# Fitting a minibinder to a CoA-binding domain-containing protein

The site on this target, a CoA-binding domain-containing protein, mixes hydrophobic side chains with charged residues and open stretches of loop backbone. A binder has to cover the greasy surfaces while giving partners to the polar groups it shields from water. The binder here is a helical miniprotein of 84 residues.

Target sequence: MNHDTYLNSYLADILATAKNVAVVGASPDDKRPSHWISGFLLGKGYHVFPVNPLHRGETILGQQVYGSLAEIPEPVHLVDVFRRTECLSEIVDEVLAMSPRPFAIWCQLGIRDDAAAEKAEAAGIRMVMNRALVSEYPLVYERLHPGSAQGHAA

Starting binder: SSEEDRYTEYGPGDDPNMVTTFDIEGVVFKLNKLFEAIGANQKQKEAFRNFVLELYELRKKGLTIKQLKKKIKKFLKKLKRLAQ

Folding the sequences together gives this model.
Amino acid sequence: MNHDTYLNSYLADILATAKNVAVVGASPDDKRPSHWISGFLLGKGYHVFPVNPLHRGETILGQQVYGSLAEIPEPVHLVDVFRRTECLSEIVDEVLAMSPRPFAIWCQLGIRDDAAAEKAEAAGIRMVMNRALVSEYPLVYERLHPGSAQGHAA
Amino acid sequence: SSEEDRYTEYGPGDDPNMVTTFDIEGVVFKLNKLFEAIGANQKQKEAFRNFVLELYELRKKGLTIKQLKKKIKKFLKKLKRLAQ
């Protein structure tokens, strides 16, 4: 697909469907965006599985850190990527080897590899690239929470 | 550490006067906290997405920290105008 723009419904469907989110490149350093995104996701009610081989066995915001996607002992729905772009093709290979397979990969701002995305999409995995999840979430909030936005007399 | 920087997203960069994607993510998180506090409307949220993407494109062309601060000030003024 064309990854220059996304429909809000495309992003909303991914964020509404996901419950278990792996954060690849997560950091225990609270000065790093990959730490902040873990806190953001936890605060929105997602289950977060941080992945970083340098911090395997540590905790991030109370969540155990795994050395790889394969080590996560629960189904992963969404893989959120805070790794350099040159690593994206390998991350796609790791996702393709999982069972059950995540349905989507979300690459944070600045992370885009169209060839890696084509590989993932050929296998039925949805891709979002070069998007800050934190800035997109509020835009699609009402699609995620259809009853909370004034749809009823609460 | 330098090993952590090589593993994770992009590290802090080599030039302290130049904006990195790391800096842009910091702006994103600070603005998100503001948006939650003020109860931002849909127009403000759309402006936020567009601002983030603009900053990333400007960074590819060489955005300075001084320029980033000016862009943030202009964006905050735009948010006030969109607050109807």

All structures and binding outcomes below are computed predictions, and none comes from an experiment. Each trial makes one or more replacements in the baseline, the best binder up to that point.

## The helical contacts

Trial 1 combines Y7Q+V28I+F48I. Binder Y7, in helix 1, lies against target N52, P53, L54 and R83, with a backbone hydrogen bond to R83. Binder V28, in helix 2, touches target A132 and V134, while binder F48, in helix 3, meets target S135. The variant is predicted to underperform the baseline. Q7 keeps only target P53 and L54, I28 grazes target L109 and V134, and I48 has no lasting contact. Packing thins at all three positions, so no single replacement can be blamed.

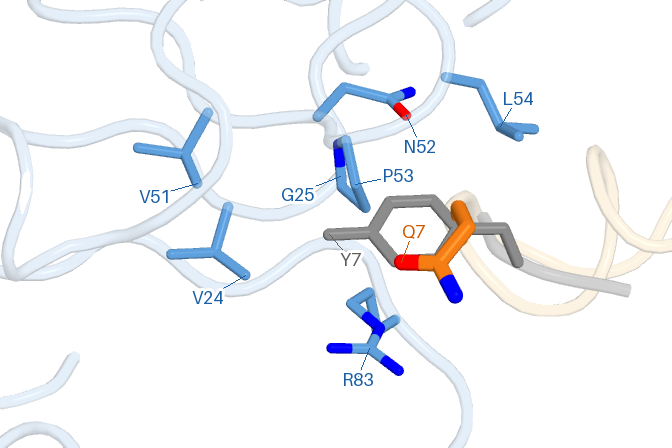
Y7Q near target N52, P53, L54 and R83, with the old side chain in gray, the new one in orange and target residues in blue. In every panel, a dashed line is a polar contact in that particular model; a bond that most other predictions lack is treated as absent in the text.

Trial 2 evaluates L53A, trimming a helix 3 leucine that rests on target R131. The result is a looser binder in the prediction. A53 makes no stable contact, and binder Y56 also loses target L109. The leucine probably supplies useful packing against the long arginine side chain.

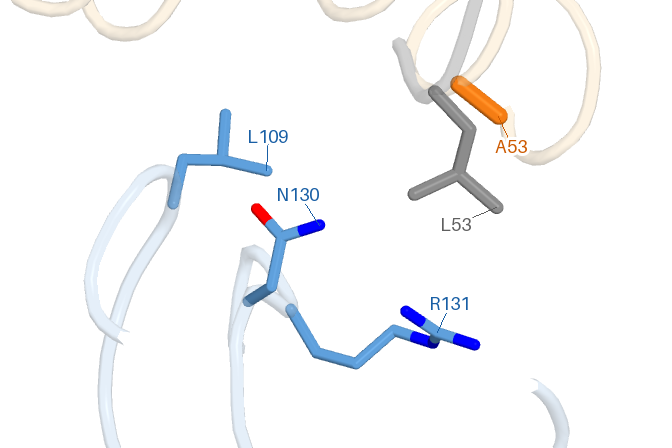
L53A beside target L109, N130 and R131.

Trial 3 is V28A, at the valine touching target A132 and V134. Predicted affinity improves, and A28 enters the baseline. Alanine only brushes target A132, V134 and S135, but binder E25 and N32 gain hydrogen bonds to the backbone of target L109 and V134, respectively. A smaller side chain may let helix 2 settle more closely, outweighing the lost contacts of binder F29 with target V134 and binder Q42 with target L139.

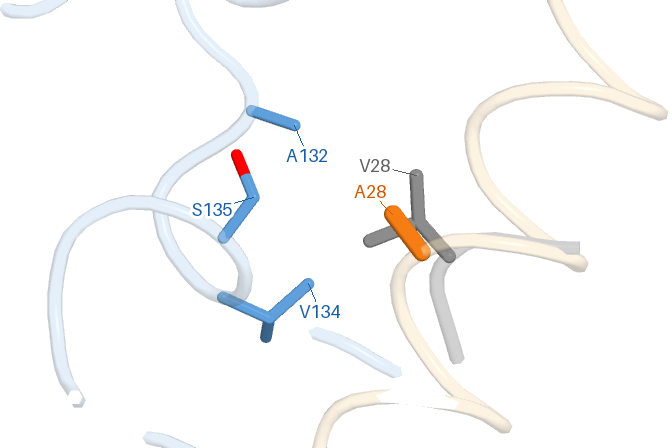
V28A facing target A132, V134 and S135.

Trial 4 brings together E9R+A28G+Y56F. Binder E9 sits in a loop near the like-charged target E86, binder A28 skims the patch around target V134, and binder Y56 covers target L109, G110 and N130. Introducing the set is expected to lower binding. R9 reaches target R84, G28 just grazes target V134, and F56 loses target N130. Binder F29 gains packing, but binder T21, I24 and E25 each lose an interaction with target L109. Glycine may unsettle helix 2, although its effect is not isolated.

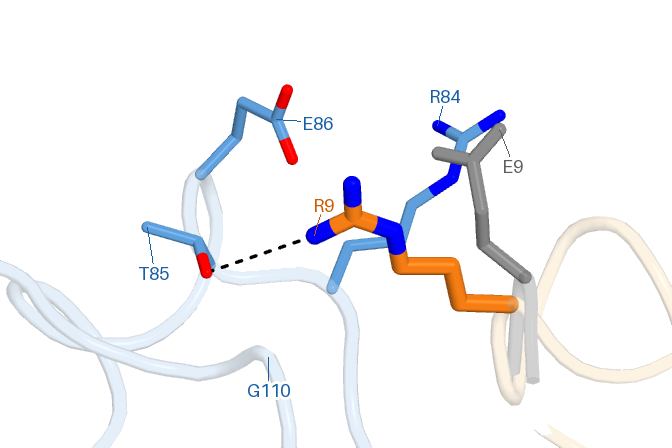
E9R among target R84, T85, E86 and G110.

Trial 5, Y56E, replaces the helix 3 tyrosine lying over target L109, G110 and N130. Its modelled binding outperforms the baseline, and E56 is carried forward. Of those contacts, glutamate retains only L109, so packing does not explain the gain. A negative charge may suit the neighborhood of target R131, but no salt bridge is seen.

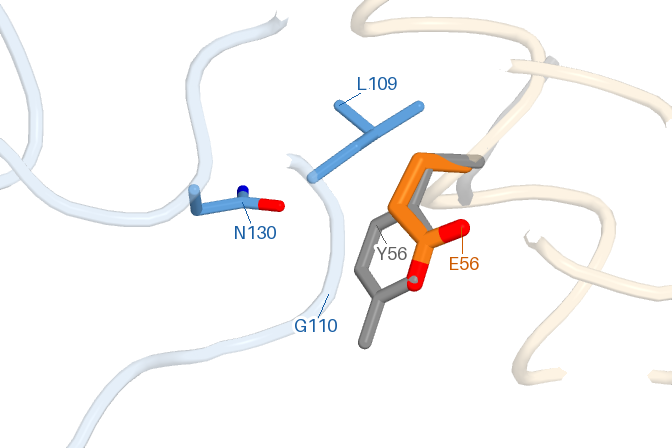
Y56E next to target L109, G110 and N130.

## The binder loop and the flanking contacts

Trial 6 tests F22A, removing a helix 2 ring that spans target K31, R32 and P33. The variant is predicted to bind about as tightly as the baseline, which stays unchanged. A22 touches only target P33, suggesting that the ring's contacts with the two basic residues add little.

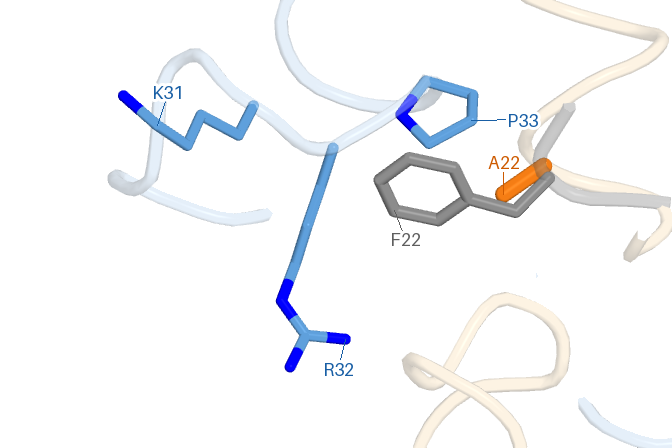
F22A alongside target K31, R32 and P33.

Trial 7 is E9A. The loop glutamate contacts target R84 and I111 and lies close to target E86. Computed affinity is essentially unaltered, and the baseline stands. A9 touches target F82, R83 and I111, and both it and binder T8 hydrogen-bond to the backbone of target F82. T8 gives up its bond to target R32, which may offset these gains.

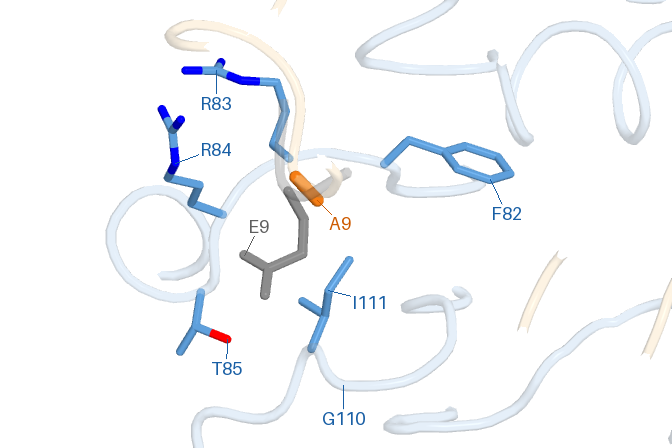
E9A with target F82, R83, R84 and I111.

Trial 8 makes F48L, where the ring now rests on target V134 and S135. Introducing leucine leaves predicted binding intact, and the baseline keeps F48. L48 holds target S135 but not V134. Binder N32 loses its hydrogen bond to the target backbone while binder Q42 gains one, plausibly an even trade.

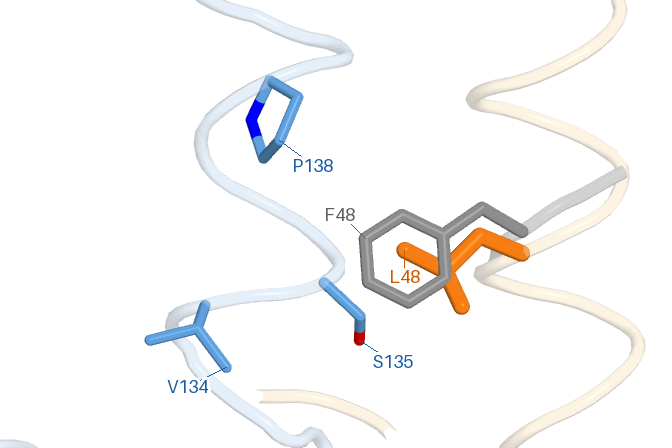
F48L opposite target V134, S135 and P138.

Trial 9, T8D, changes a loop threonine that touches target G25 and hydrogen-bonds to target R32. The variant's modelled binding parallels the baseline, and it is not adopted. D8 forms a salt bridge with target R32, but binder D5 loses its own, and helix 1 sheds contacts with target L54 and H55. The arginine seems simply to change partners.

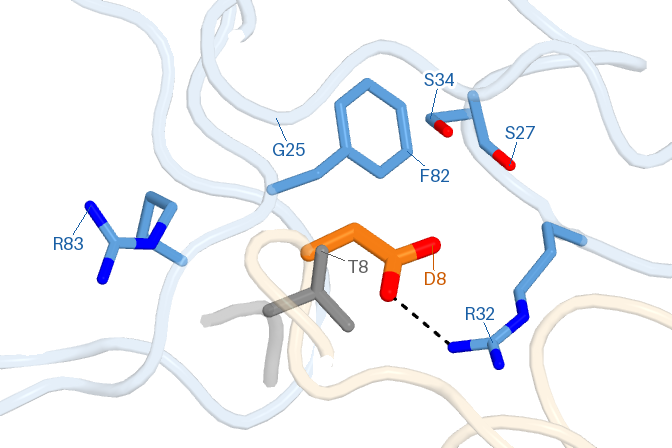
T8D near target G25, S27 and R32.

Trial 10 examines E56D, shortening the glutamate that leans on target L109. The predicted result is a looser binder. D56 still touches that leucine, so the contacts offer no clear explanation. With charge conserved, glutamate's longer reach or greater preference for helices may be what matters.

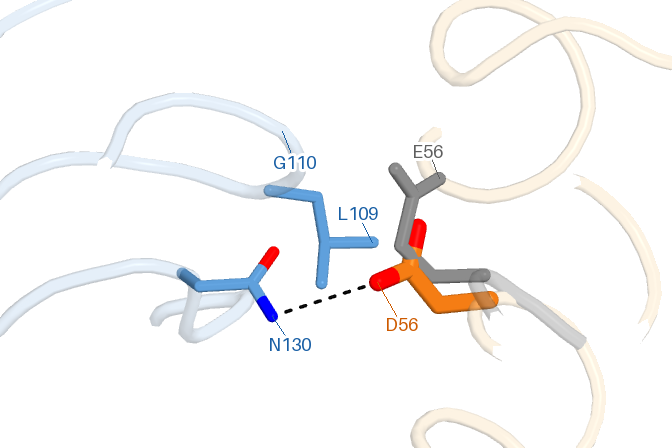
E56D beside target L109, G110 and N130.

Trial 11 combines E4R+F22W+E46K. Binder E4 touches target R32 and hydrogen-bonds to target H55, binder F22 spans target K31 to P33, and binder E46 meets target L139. Predicted affinity is about the same, and none of the replacements is kept. R4 lies against target H55, W22 covers target R32 and P33, and K46 scarcely reaches target L139. These positions appear permissive, though opposing effects could be cancelling.

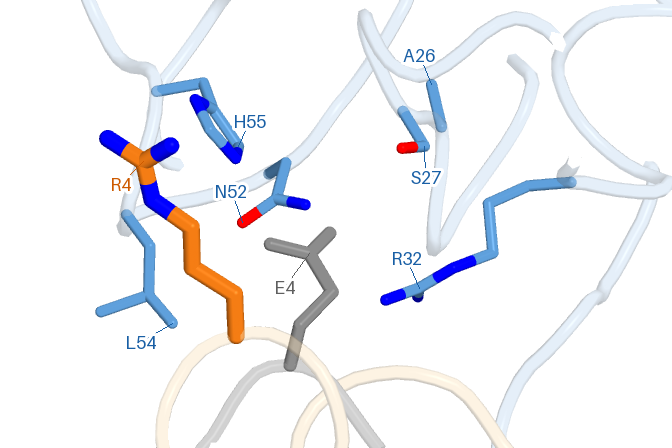
E4R among target S27, R32, N52, L54 and H55.

## The hydrophobic center and its polar borders

Trial 12 is E9A+F22A+E25M. Binder E9 contacts target R84 and I111, and binder F22 lies along target K31 to P33. Binder E25 sits between target P33 and L109, hydrogen-bonding to the leucine's backbone. Introducing the set raises predicted binding, and all three replacements join the baseline.

A9 makes a backbone-to-backbone hydrogen bond with target F82, A22 keeps target P33, and M25 nestles among target P33, Q108, L109 and A132. Each alanine is neutral alone, which points to methionine, although a joint effect is not excluded. A flexible nonpolar chain probably suits this largely hydrophobic spot better than a carboxylate, which is costly to strip of water.

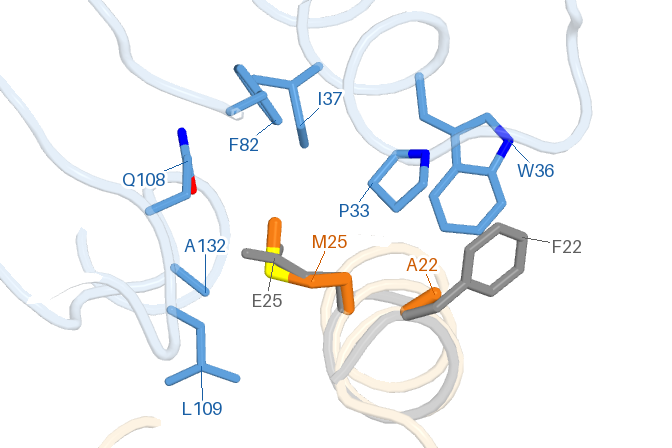
E25M and F22A with target P33, W36, Q108, L109 and A132.

Trial 13, Q42D, alters a helix 3 glutamine in glancing contact with target N8 and L139. Its computed binding matches the baseline, so Q42 stays. D42 lies near the like-charged target E142 without evident cost, perhaps because water screens the charges at this edge.

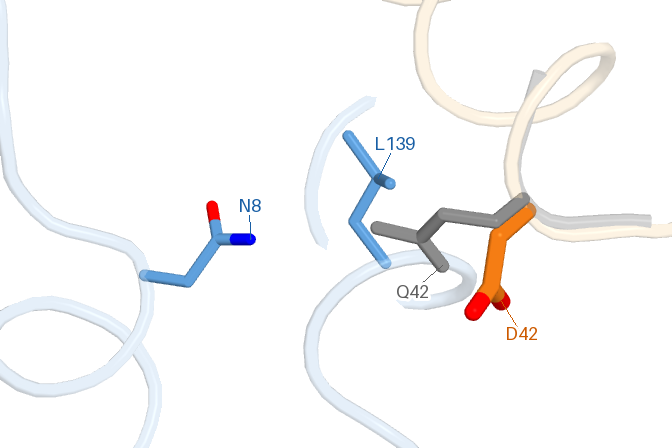
Q42D near target N8 and L139.

Trial 14 evaluates R6A, at a helix 1 residue whose backbone hydrogen-bonds to target R84. The resulting binder is modelled to be as tight as the baseline and is not carried forward. A6 makes the same bond, which suggests that the arginine side chain is dispensable.

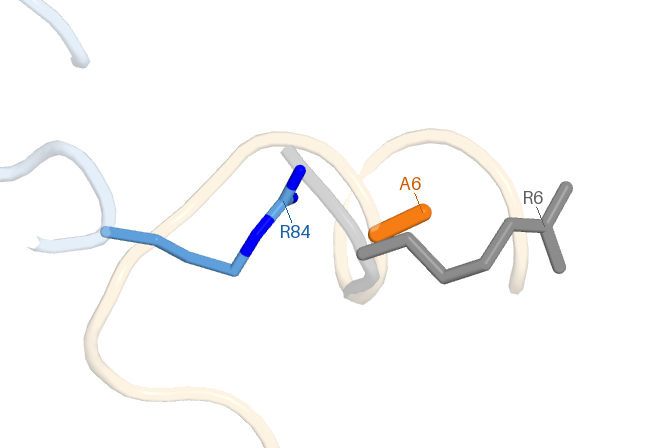
R6A next to target R84.

Trial 15 applies Y10G+D23N+E56G. From the binder loop, Y10 contacts target P33, F82, Q108, L109 and I111 and hydrogen-bonds to the L109 backbone. Binder D23 has no persistent target contact, and binder E56 touches target L109 and G110. Predicted affinity is compromised. G10 only skims target P33, while N23 and G56 hold no contact. Losing the tyrosine is a plausible cause, but glycine in helix 3 may also contribute.

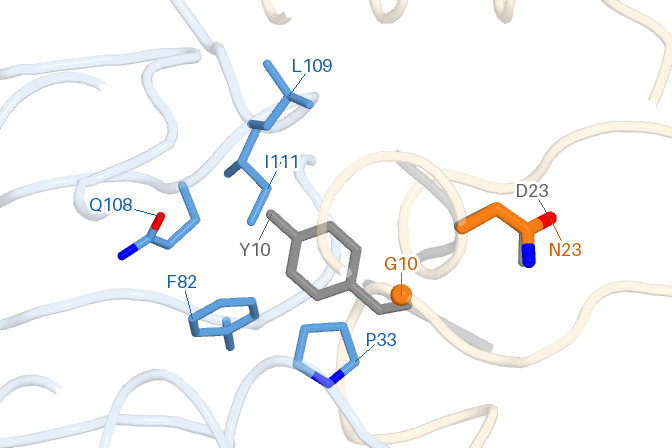
Y10G and D23N, shown with target P33, F82, Q108, L109 and I111.

Trial 16 is Y10N+N32A+E56G. Binder Y10 fills the space around target F82 and L109, binder N32 touches target V134 and bonds to its backbone, and binder E56 meets target L109 and G110. Introducing these replacements is expected to weaken binding. N10 makes only faint contact with target P33 and F82, A32 keeps the packing without the hydrogen bond, and G56 disengages. Asparagine seems a poor substitute for the ring, but because E56G again accompanies the change, the tyrosine's share remains unknown.

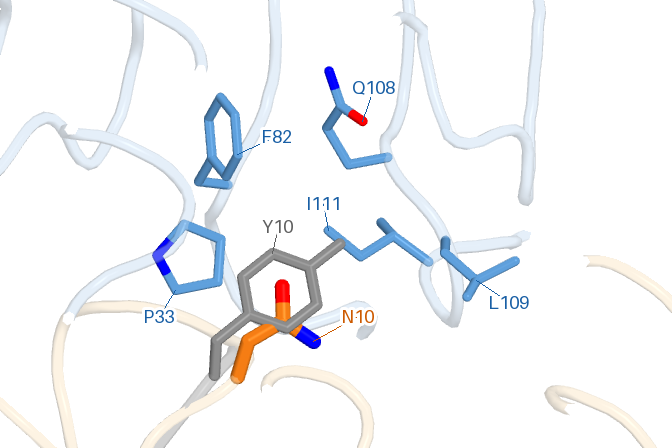
Y10N amid target P33, F82, Q108, L109 and I111.

Trial 17 makes R49K. This helix 3 arginine hydrogen-bonds to target N8, forms a salt bridge with target E136 and rests on target L139. The variant's predicted binding is level with the baseline, which retains R49. K49 still lies against target E136 and L139 but makes neither polar interaction. That packing may suffice, or new contacts between binder Q42 and target L139 may compensate.

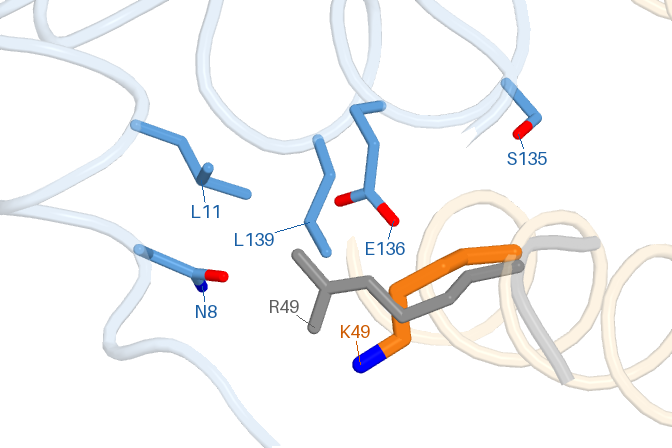
R49K facing target N8, E136 and L139.

Trial 18 tests T21W, enlarging a helix 2 threonine that touches target L109. The prediction is a looser binder than the baseline. W21 reaches target P33 and F82 and hydrogen-bonds to the backbone of target L109. Despite further gains at binder A9 and F29, binder M25 loses target Q108, and binder F48 loses target V134 and P138. The indole may crowd a region already served by binder Y10 and M25 and shift the helices.

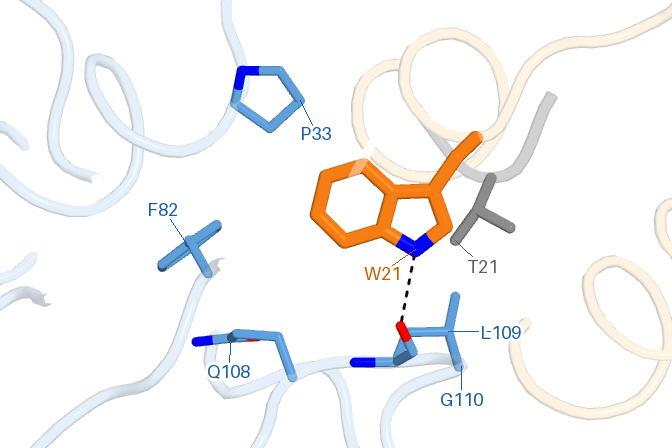
T21W among target P33, F82, Q108 and L109.

## The whole interface

The best design overall comes from trial 12 and carries E9A+F22A+E25M+V28A+Y56E. It is predicted to bind far better than the starting binder, and its interface is modelled with confidence.

Final binder: SSEEDRYTAYGPGDDPNMVTTADIMGVAFKLNKLFEAIGANQKQKEAFRNFVLELEELRKKGLTIKQLKKKIKKFLKKLKRLAQ

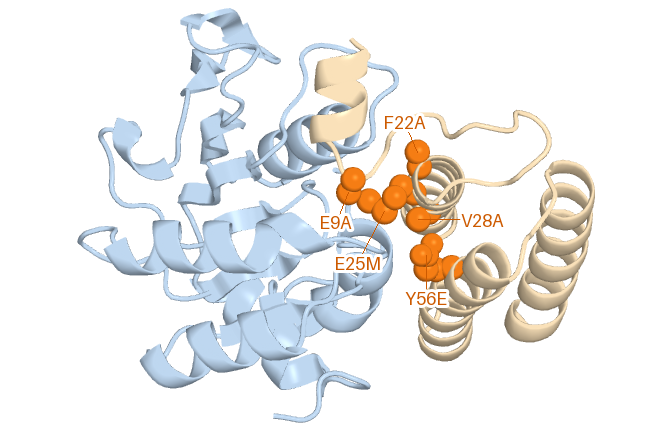
The final complex, with the target in pale blue, the binder in pale orange and side chains that differ from the start as orange spheres.

The predictions favor hydrophobic coverage of the region around target P33, F82 and L109, supplied by binder Y10 and M25 and flanked by binder T21 and I24. They favor alanine over valine at binder position 28, opposite target V134. On helix 3, they prefer leucine to alanine at position 53, and glutamate to either tyrosine or aspartate at position 56. Binder Y7, Y10 and N32 look worth keeping for their packing and hydrogen bonds, though each is changed only in combination.

There is more freedom at binder positions 6, 8, 9, 22 and 42, and leucine can serve at 48 or lysine at 49. The predictions argue against tryptophan at 21 and, less directly, against glycine at helical positions 28 and 56 or small replacements for the tyrosines at 7 and 10. Overall, they favor side chains sized to the available space over those that merely add contacts.